Designing a nanobody against a MIP18 family-like protein

The surface this nanobody covers is part loop and part helix, with methionines, prolines and a phenylalanine lying among acidic and polar side chains. It belongs to a MIP18 family-like domain-containing protein from Bacteroidota.

The target sequence is: MTFDENDKNYDFQRRAEMVLYEVMDPELMVNIIDLGLVYDIDFPAEDKVHVLMTLTSPFCPMGDAIKMGVTNALEKEFPEIEVEIELTFEPAWNYDFVSPEGMMELQNR

The starting nanobody sequence is: QLQLVESGGGLVQPGGSLRLSCEASGFTLSLYVVGWYRQAPGKQRELVAFISPVDFTLYADSVKGRFTISRDNAKNTVYLQMNSLRPEDTAIYYCAAWRFVGGDAEDYWGKGTPVTVSS

In silico complex, binder last:
């Protein structure tokens, strides 16, 4: 995931990415950034953040747990922000999206 | 039968406490991620807390510091201790257990236990 340094929201996007390293996939216990689940972070308004992301599998209870983690992390970093999470499977997640750090964590399981 | 059964709901005054129980039958609950959901009349169901097989827990901000999820593997049971209850905690509370097994999602849901917080 790469942000445009010339975007007016670049610094906010980097802050949001950094706190999302705290959000764990509850089954794999690897953070969602290293798993490659987050496709984009944008700020469509001063008080709104939009996260485009996927899941390692498309079943509902897993999505709820990850969304709660994302919402909690972003609300802590950006008080009073409205968090909007968009799930997509285009592209579908695959292991090529996992960072070297994430792959190391998965292999230690 | 494979099932989850919630208990411990009821009527309580603001500031009071309840402990909800979620007991599994027919499967080993400690292998699952277990979550407590709630649904108030006219609202969508929301996840309020979960616990993973390795005891990683997370809470919705609306309940953090007041609710505690825990489990007793010997009793095949997960608990939700609810303290400092508020009228906005009024809902039907559901227990759900899930995991990914052999290429399929496997999940179980309880029927729910009602909680009313009112003076």

All structures and binding outcomes here are computed predictions, not measurements. Residues are numbered sequentially along each chain, not by an antibody scheme, and CDR1, CDR2 and CDR3 are the binder's three variable loops. Each variant is made from the best design so far and compared with it.

Q: In the binder's CDR2, Phe56 rests against target Met24 and Met29. Does Phe56→Lys compromise recognition of the target?

A: Yes, predicted recognition is severely compromised, and Phe56 stays. No reliable binding arrangement emerges. A flexible, charged chain is probably a poor substitute for a ring against two methionines.

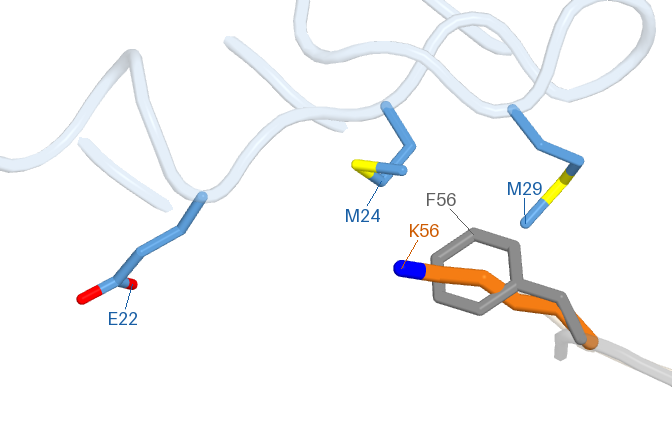
Phe56→Lys is shown with the old side chain in gray, the new one in orange, and target Glu22, Met24 and Met29 in blue. Only one of the repeated predictions is pictured each time, with dashes for its possible hydrogen bonds; a bond that most other predictions lack is treated as absent in the text.

Q: Arg99 in CDR3 only grazes target Glu27. Would Arg99→His strengthen the binder's grip?

A: No, the modelled grip is far weaker, and the mutation is dropped. The binder cannot be placed with confidence, which so marginal a contact does not explain.

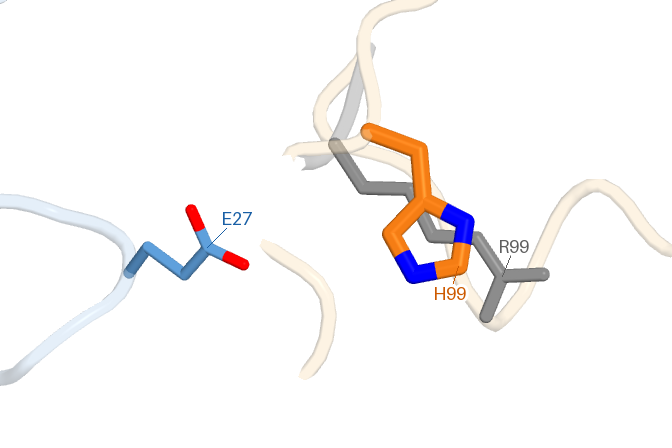
Arg99→His is shown beside target Glu27.

Q: Can you tell whether Phe56→Tyr, at the ring touching target Met24 and Met29, improves or worsens binding?

A: It improves predicted binding, and Tyr56 is carried forward. Tyrosine touches the same two methionines, preserving the favorable pairing of an aromatic ring with sulfur-containing side chains. The contacts do not reveal what its hydroxyl adds here.

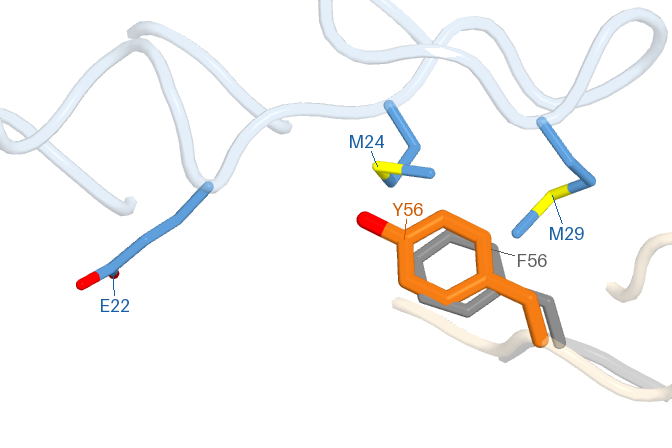
Phe56→Tyr is shown with target Glu22, Met24 and Met29.

Q: Ala105 in CDR3 has no consistent target contact in this design. Does Ala105→Tyr compromise recognition?

A: No, predicted recognition is essentially unaffected, and Ala105 stays. The tyrosine hydrogen-bonds to target Thr56 and meets Cys60 and Pro61, while binder Phe100 loses target Ser57. The gains and the loss may offset each other.

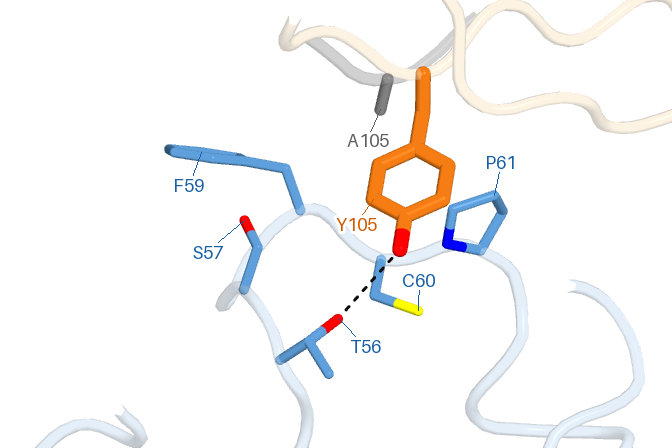
Ala105→Tyr is shown with target Thr56, Ser57, Cys60 and Pro61.

Q: Ser52 in CDR2 brushes target Pro26 and Met29, while Trp98 in CDR3 lies against target Phe59, Cys60, Pro61 and Met62. Would Ser52→Ile/Trp98→Lys strengthen the grip?

A: No, the computed grip weakens greatly, and neither mutation is kept. No dependable complex is predicted. Replacing a broad ring with a charge beside a nonpolar loop is a plausible cause, but the two effects cannot be separated.

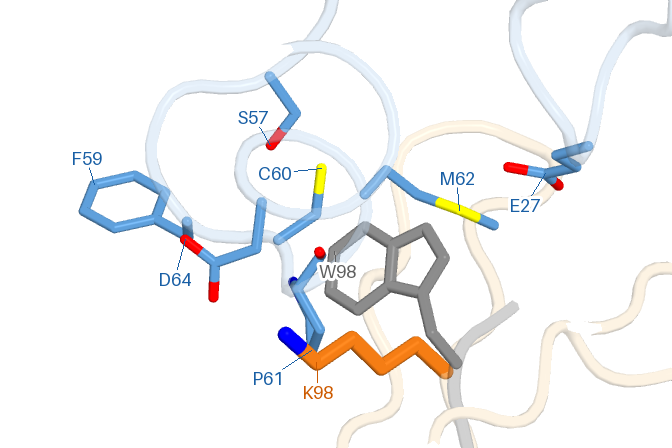
Trp98→Lys is overlaid on the earlier design's pose, near target Phe59, Cys60, Pro61 and Met62.

Q: Binder Tyr56 sits against target Met24 and Met29. Can you tell whether Tyr56→Thr improves or worsens binding?

A: It worsens predicted binding sharply, so Tyr56 remains. The binder's placement becomes uncertain. Threonine offers a hydroxyl too, but is probably too short to cover the methionines as a ring does.

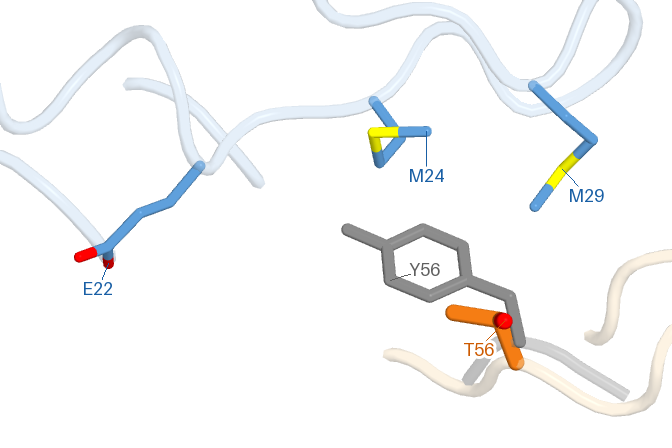
Tyr56→Thr is shown with target Glu22, Met24 and Met29.

Q: Leu58 in CDR2 contacts target Met68, and binder Arg99 just reaches target Glu27. Does Leu58→Tyr/Arg99→Lys compromise recognition?

A: Yes, predicted recognition suffers, and the pair is set aside. Tyr58 touches target Ala65 and Met68, Lys99 still grazes Glu27, and the binder shifts. Its Phe50 gains target Met62, while its Ser52 and Tyr56 engage target Pro26.

However, binder Val33 leaves Pro26, and binder Tyr37 loses its packing and hydrogen bond with target Asp64. The bulkier ring may force an unfavorable shift, though neither mutation is tested alone.

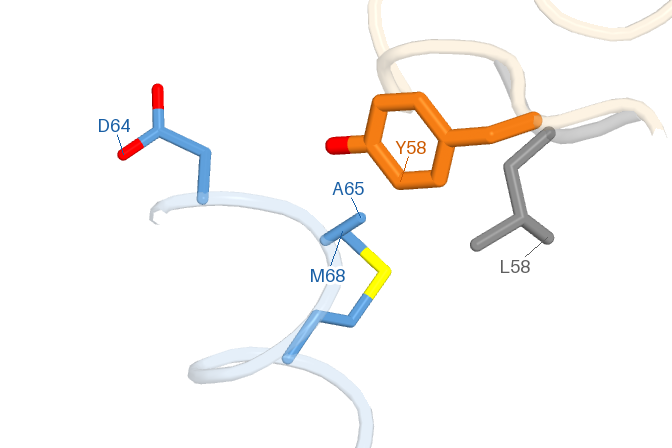
Leu58→Tyr is shown near target Asp64, Ala65 and Met68, with the old binder overlaid on the new pose.

Q: Binder Trp98 spans the target loop from Phe59 to Met62. Would Trp98→Tyr strengthen the grip?

A: No, the expected grip is much weaker, and Trp98 stays. The variant finds no convincing position on the target. Being aromatic seems insufficient here, and the loop probably needs tryptophan's larger double ring.

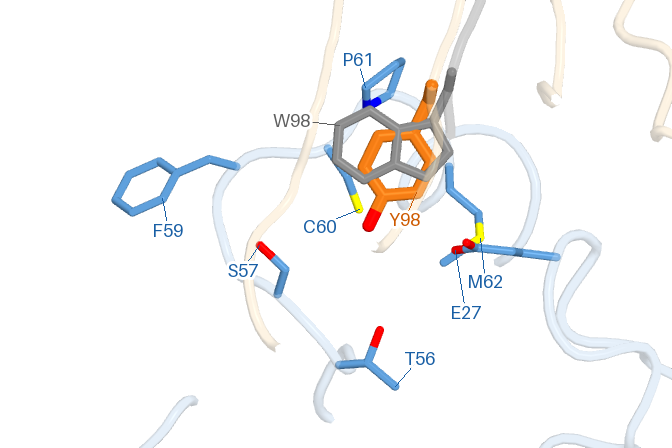
Trp98→Tyr is shown with target Phe59, Cys60, Pro61 and Met62.

Q: Binder Tyr56 covers target Met24 and Met29, and binder Trp98 covers the loop around target Pro61. Does Tyr56→Lys/Trp98→Leu improve or worsen binding?

A: It greatly worsens predicted binding, and both mutations are discarded. There is no trustworthy arrangement to inspect. Lysine at 56 is already damaging alone, so this says little about leucine at 98.

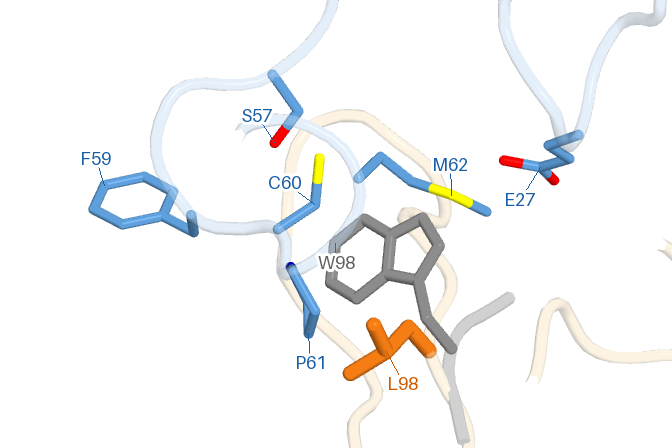
Trp98→Leu is overlaid on the earlier design's pose, near target Phe59, Pro61 and Met62.

Q: Phe100 in CDR3 touches target Glu27 and Ser57, and its backbone hydrogen-bonds to Glu27. Binder Tyr56 meets target Met24 and Met29. Does Tyr56→Leu/Phe100→Tyr compromise recognition?

A: Yes, modelled recognition falls steeply, and neither is retained. Where the binder sits is left in doubt. Losing the ring at 56 could be responsible, as could crowding from the added hydroxyl at 100.

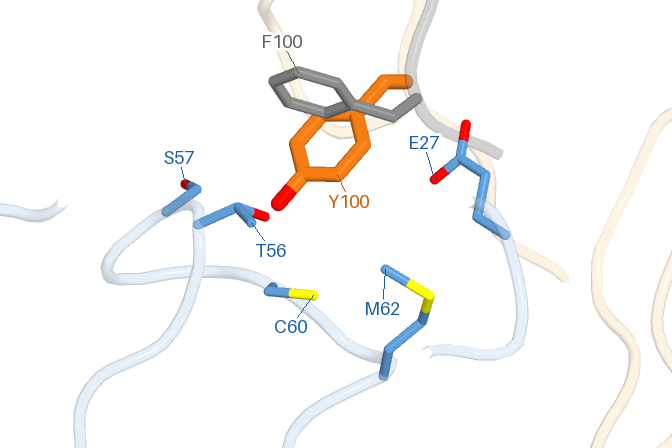
Phe100→Tyr is shown with target Glu27, Ser57 and Met62.

Q: Binder Leu58 leans on Met68 in a target helix. Would Leu58→Gln strengthen the grip?

A: Yes, it strengthens predicted binding, and Gln58 joins Tyr56 in the best design so far. Glutamine keeps target Met68, adds Gly69 and hydrogen-bonds to Asn72. It likely suits this spot because its carbon stem can pack while its amide reaches a polar partner.

Elsewhere, binder Tyr56 gains a hydrogen bond to the target Met24 backbone, binder Lys64 gains one to Asn72, and binder Asp107 meets target Phe59. Binder Trp98 loses target Met62.

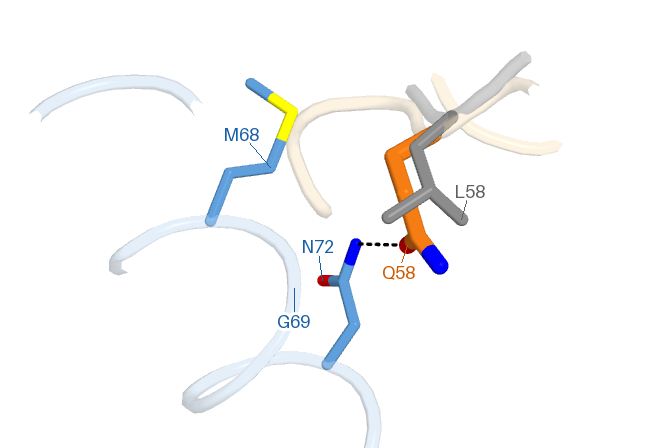
Leu58→Gln is shown with target Met68, Gly69 and Asn72.

Q: Asp107 in CDR3 now touches target Phe59. Can you tell whether Asp107→Met improves or worsens binding?

A: Neither; the prediction looks neutral, and Asp107 stays. Methionine reaches target Pro61 as well as Phe59, but extra nonpolar contact here apparently adds little.

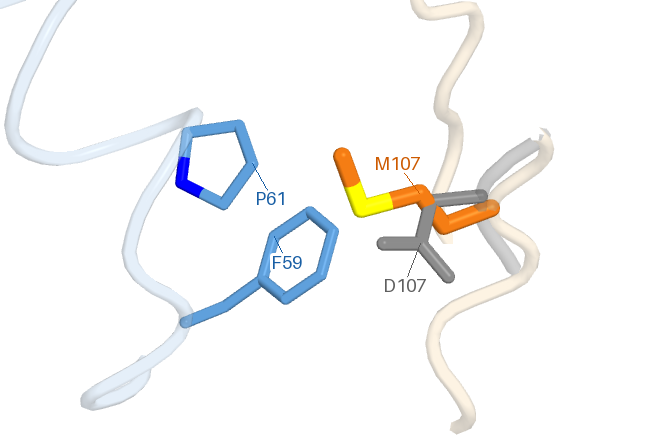
Asp107→Met is shown with target Phe59 and Pro61.

Q: Binder Tyr56 lies against target Met24 and Met29 and hydrogen-bonds to the Met24 backbone. Does Tyr56→Phe compromise recognition?

A: Yes, predicted recognition is badly compromised, so tyrosine is kept. Phenylalanine touches both methionines but cannot make the hydrogen bond. Binder Gln58 also loses target Met68, Gly69 and Asn72, although binder Trp98 regains target Met62. The hydroxyl may hold CDR2 where Gln58 can work, which would explain why it matters more here than alongside Leu58.

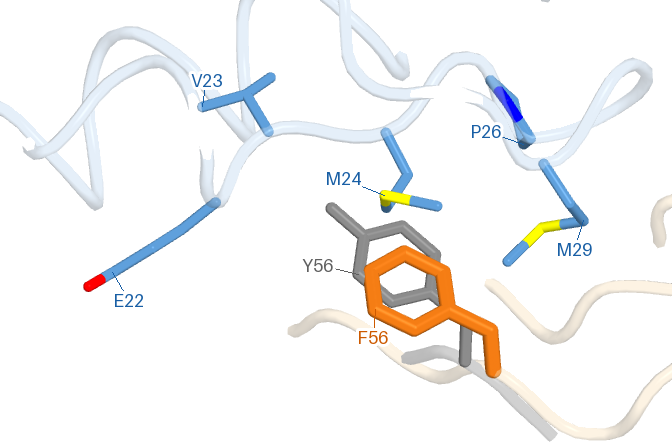
Tyr56→Phe is shown with target Met24, Pro26 and Met29.

Q: Tyr59 in CDR2 hydrogen-bonds through its backbone to target Asn72. Would Tyr59→His strengthen the grip?

A: No, computed binding stays roughly where it was, and Tyr59 remains. Histidine makes the same bond, presumably because a backbone contact depends little on the side chain.

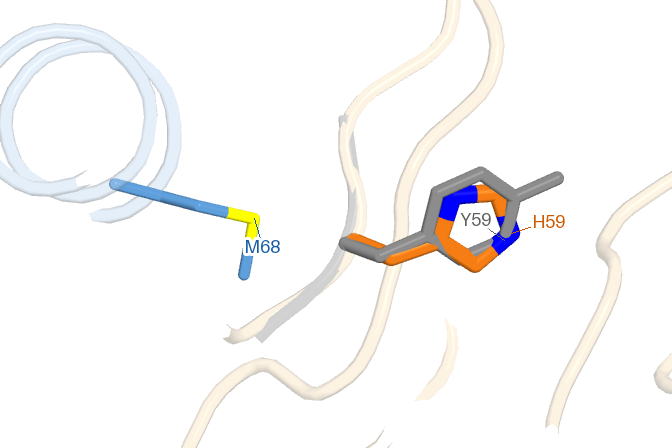
Tyr59→His is shown with target Met68.

Q: Val33 in CDR1 contacts target Pro26, and binder Asp107 contacts target Phe59. Can you tell whether Val33→Ile/Asp107→Ser improves or worsens binding?

A: It improves predicted binding, and both mutations are carried forward. Ile33 reaches target Glu27 and Met62 as well as Pro26, while Ser107 keeps Phe59. Binder Trp98 gains contact with Met62, and binder Phe100 with Glu27. Isoleucine's extra carbon may fill a gap between two target loops, and serine removes a negative charge facing an acidic target. Either or both could account for the gain.

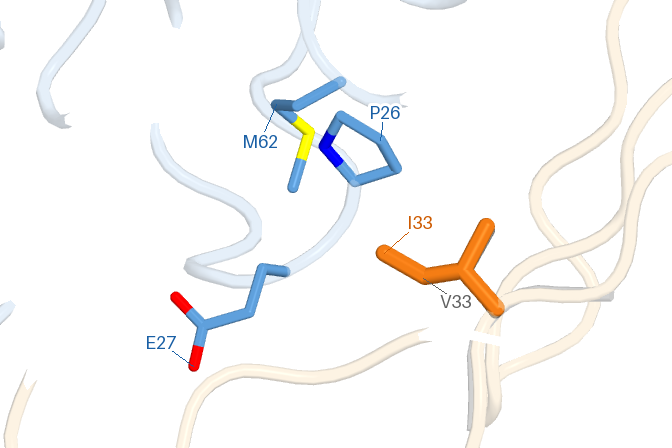
Val33→Ile is shown with target Pro26, Glu27 and Met62.

Q: Binder Tyr56 now touches target Met24, Pro26 and Met29, and still bonds to the Met24 backbone. Does Tyr56→Asp compromise recognition?

A: Yes, expected recognition is far poorer, and Tyr56 stays. Aspartate makes no lasting contact, binder Ser52 loses target Pro26, and binder Gln58 loses target Gly69. A short, charged side chain probably can neither reach nor complement this nonpolar patch.

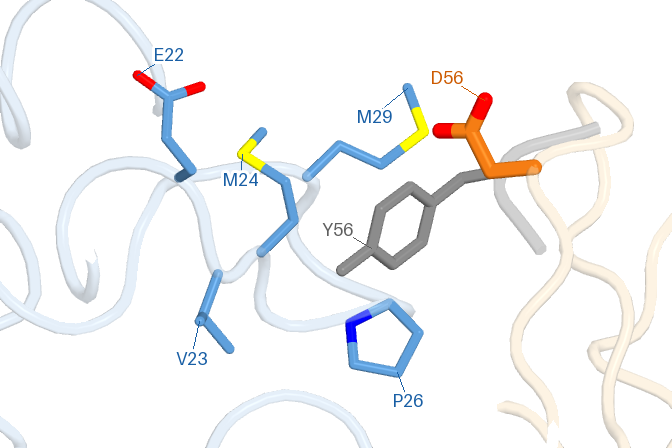
Tyr56→Asp is shown with target Met24, Pro26 and Met29.

Q: Binder Gln58 touches target Met68 and Gly69 and bonds to Asn72, while binder Phe100 sits among target Glu27, Ser57, Phe59 and Met62. Would Gln58→Met/Phe100→Arg strengthen the grip?

A: No, the predicted grip is far weaker, and neither is kept. Met58 preserves the packing but lacks the Asn72 bond. Arg100 forms a salt bridge with target Glu27 and a hydrogen bond to Thr56, but gives up Ser57, Phe59 and Met62. Binder Tyr56 and Lys64 lose their hydrogen bonds, and binder Ser52 leaves target Pro26. The new polar contacts apparently cannot repay these losses, though neither mutation can be singled out.

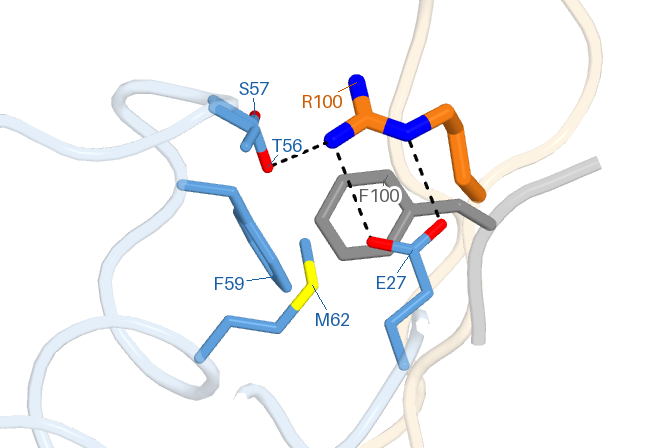
Phe100→Arg is shown with target Glu27, Thr56, Ser57, Phe59 and Met62.

The best design overall carries Val33→Ile/Phe56→Tyr/Leu58→Gln/Asp107→Ser. It is predicted to bind far better than the start, with a confidently modelled interface.

Its sequence is: QLQLVESGGGLVQPGGSLRLSCEASGFTLSLYIVGWYRQAPGKQRELVAFISPVDYTQYADSVKGRFTISRDNAKNTVYLQMNSLRPEDTAIYYCAAWRFVGGDAESYWGKGTPVTVSS

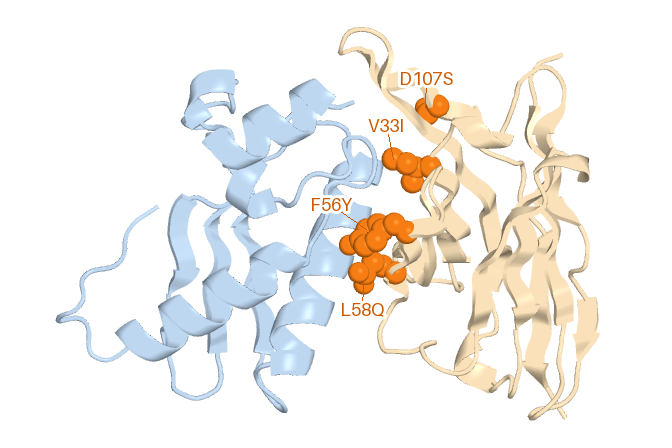
The final complex shows the target in pale blue and the binder in pale orange, with side chains that differ from the start as orange spheres.

Against this target, the predictions favor aromatic rings on the methionine- and proline-rich loops. The clearest preferences are tyrosine at binder position 56, covering target Met24, Pro26 and Met29 and bonding to the backbone, and tryptophan at 98, against target Phe59, Pro61 and Met62. At 58 they favor glutamine, which both packs against the helix and bonds to target Asn72.

Binder Ile33 and Ser107 are favored as a pair, and Phe100 looks worth keeping, although it is changed only in double variants. Binder Tyr37, Leu47 and Phe50 cover target Asp64, Ala65 and Met68, but alternatives there are untested.

The predictions argue against small or charged residues at 56, a smaller ring at 98, and histidine in place of Arg99. Larger side chains at 105 or 107 add contacts without a clear predicted benefit, so judge each new contact by what happens to the rest of the interface.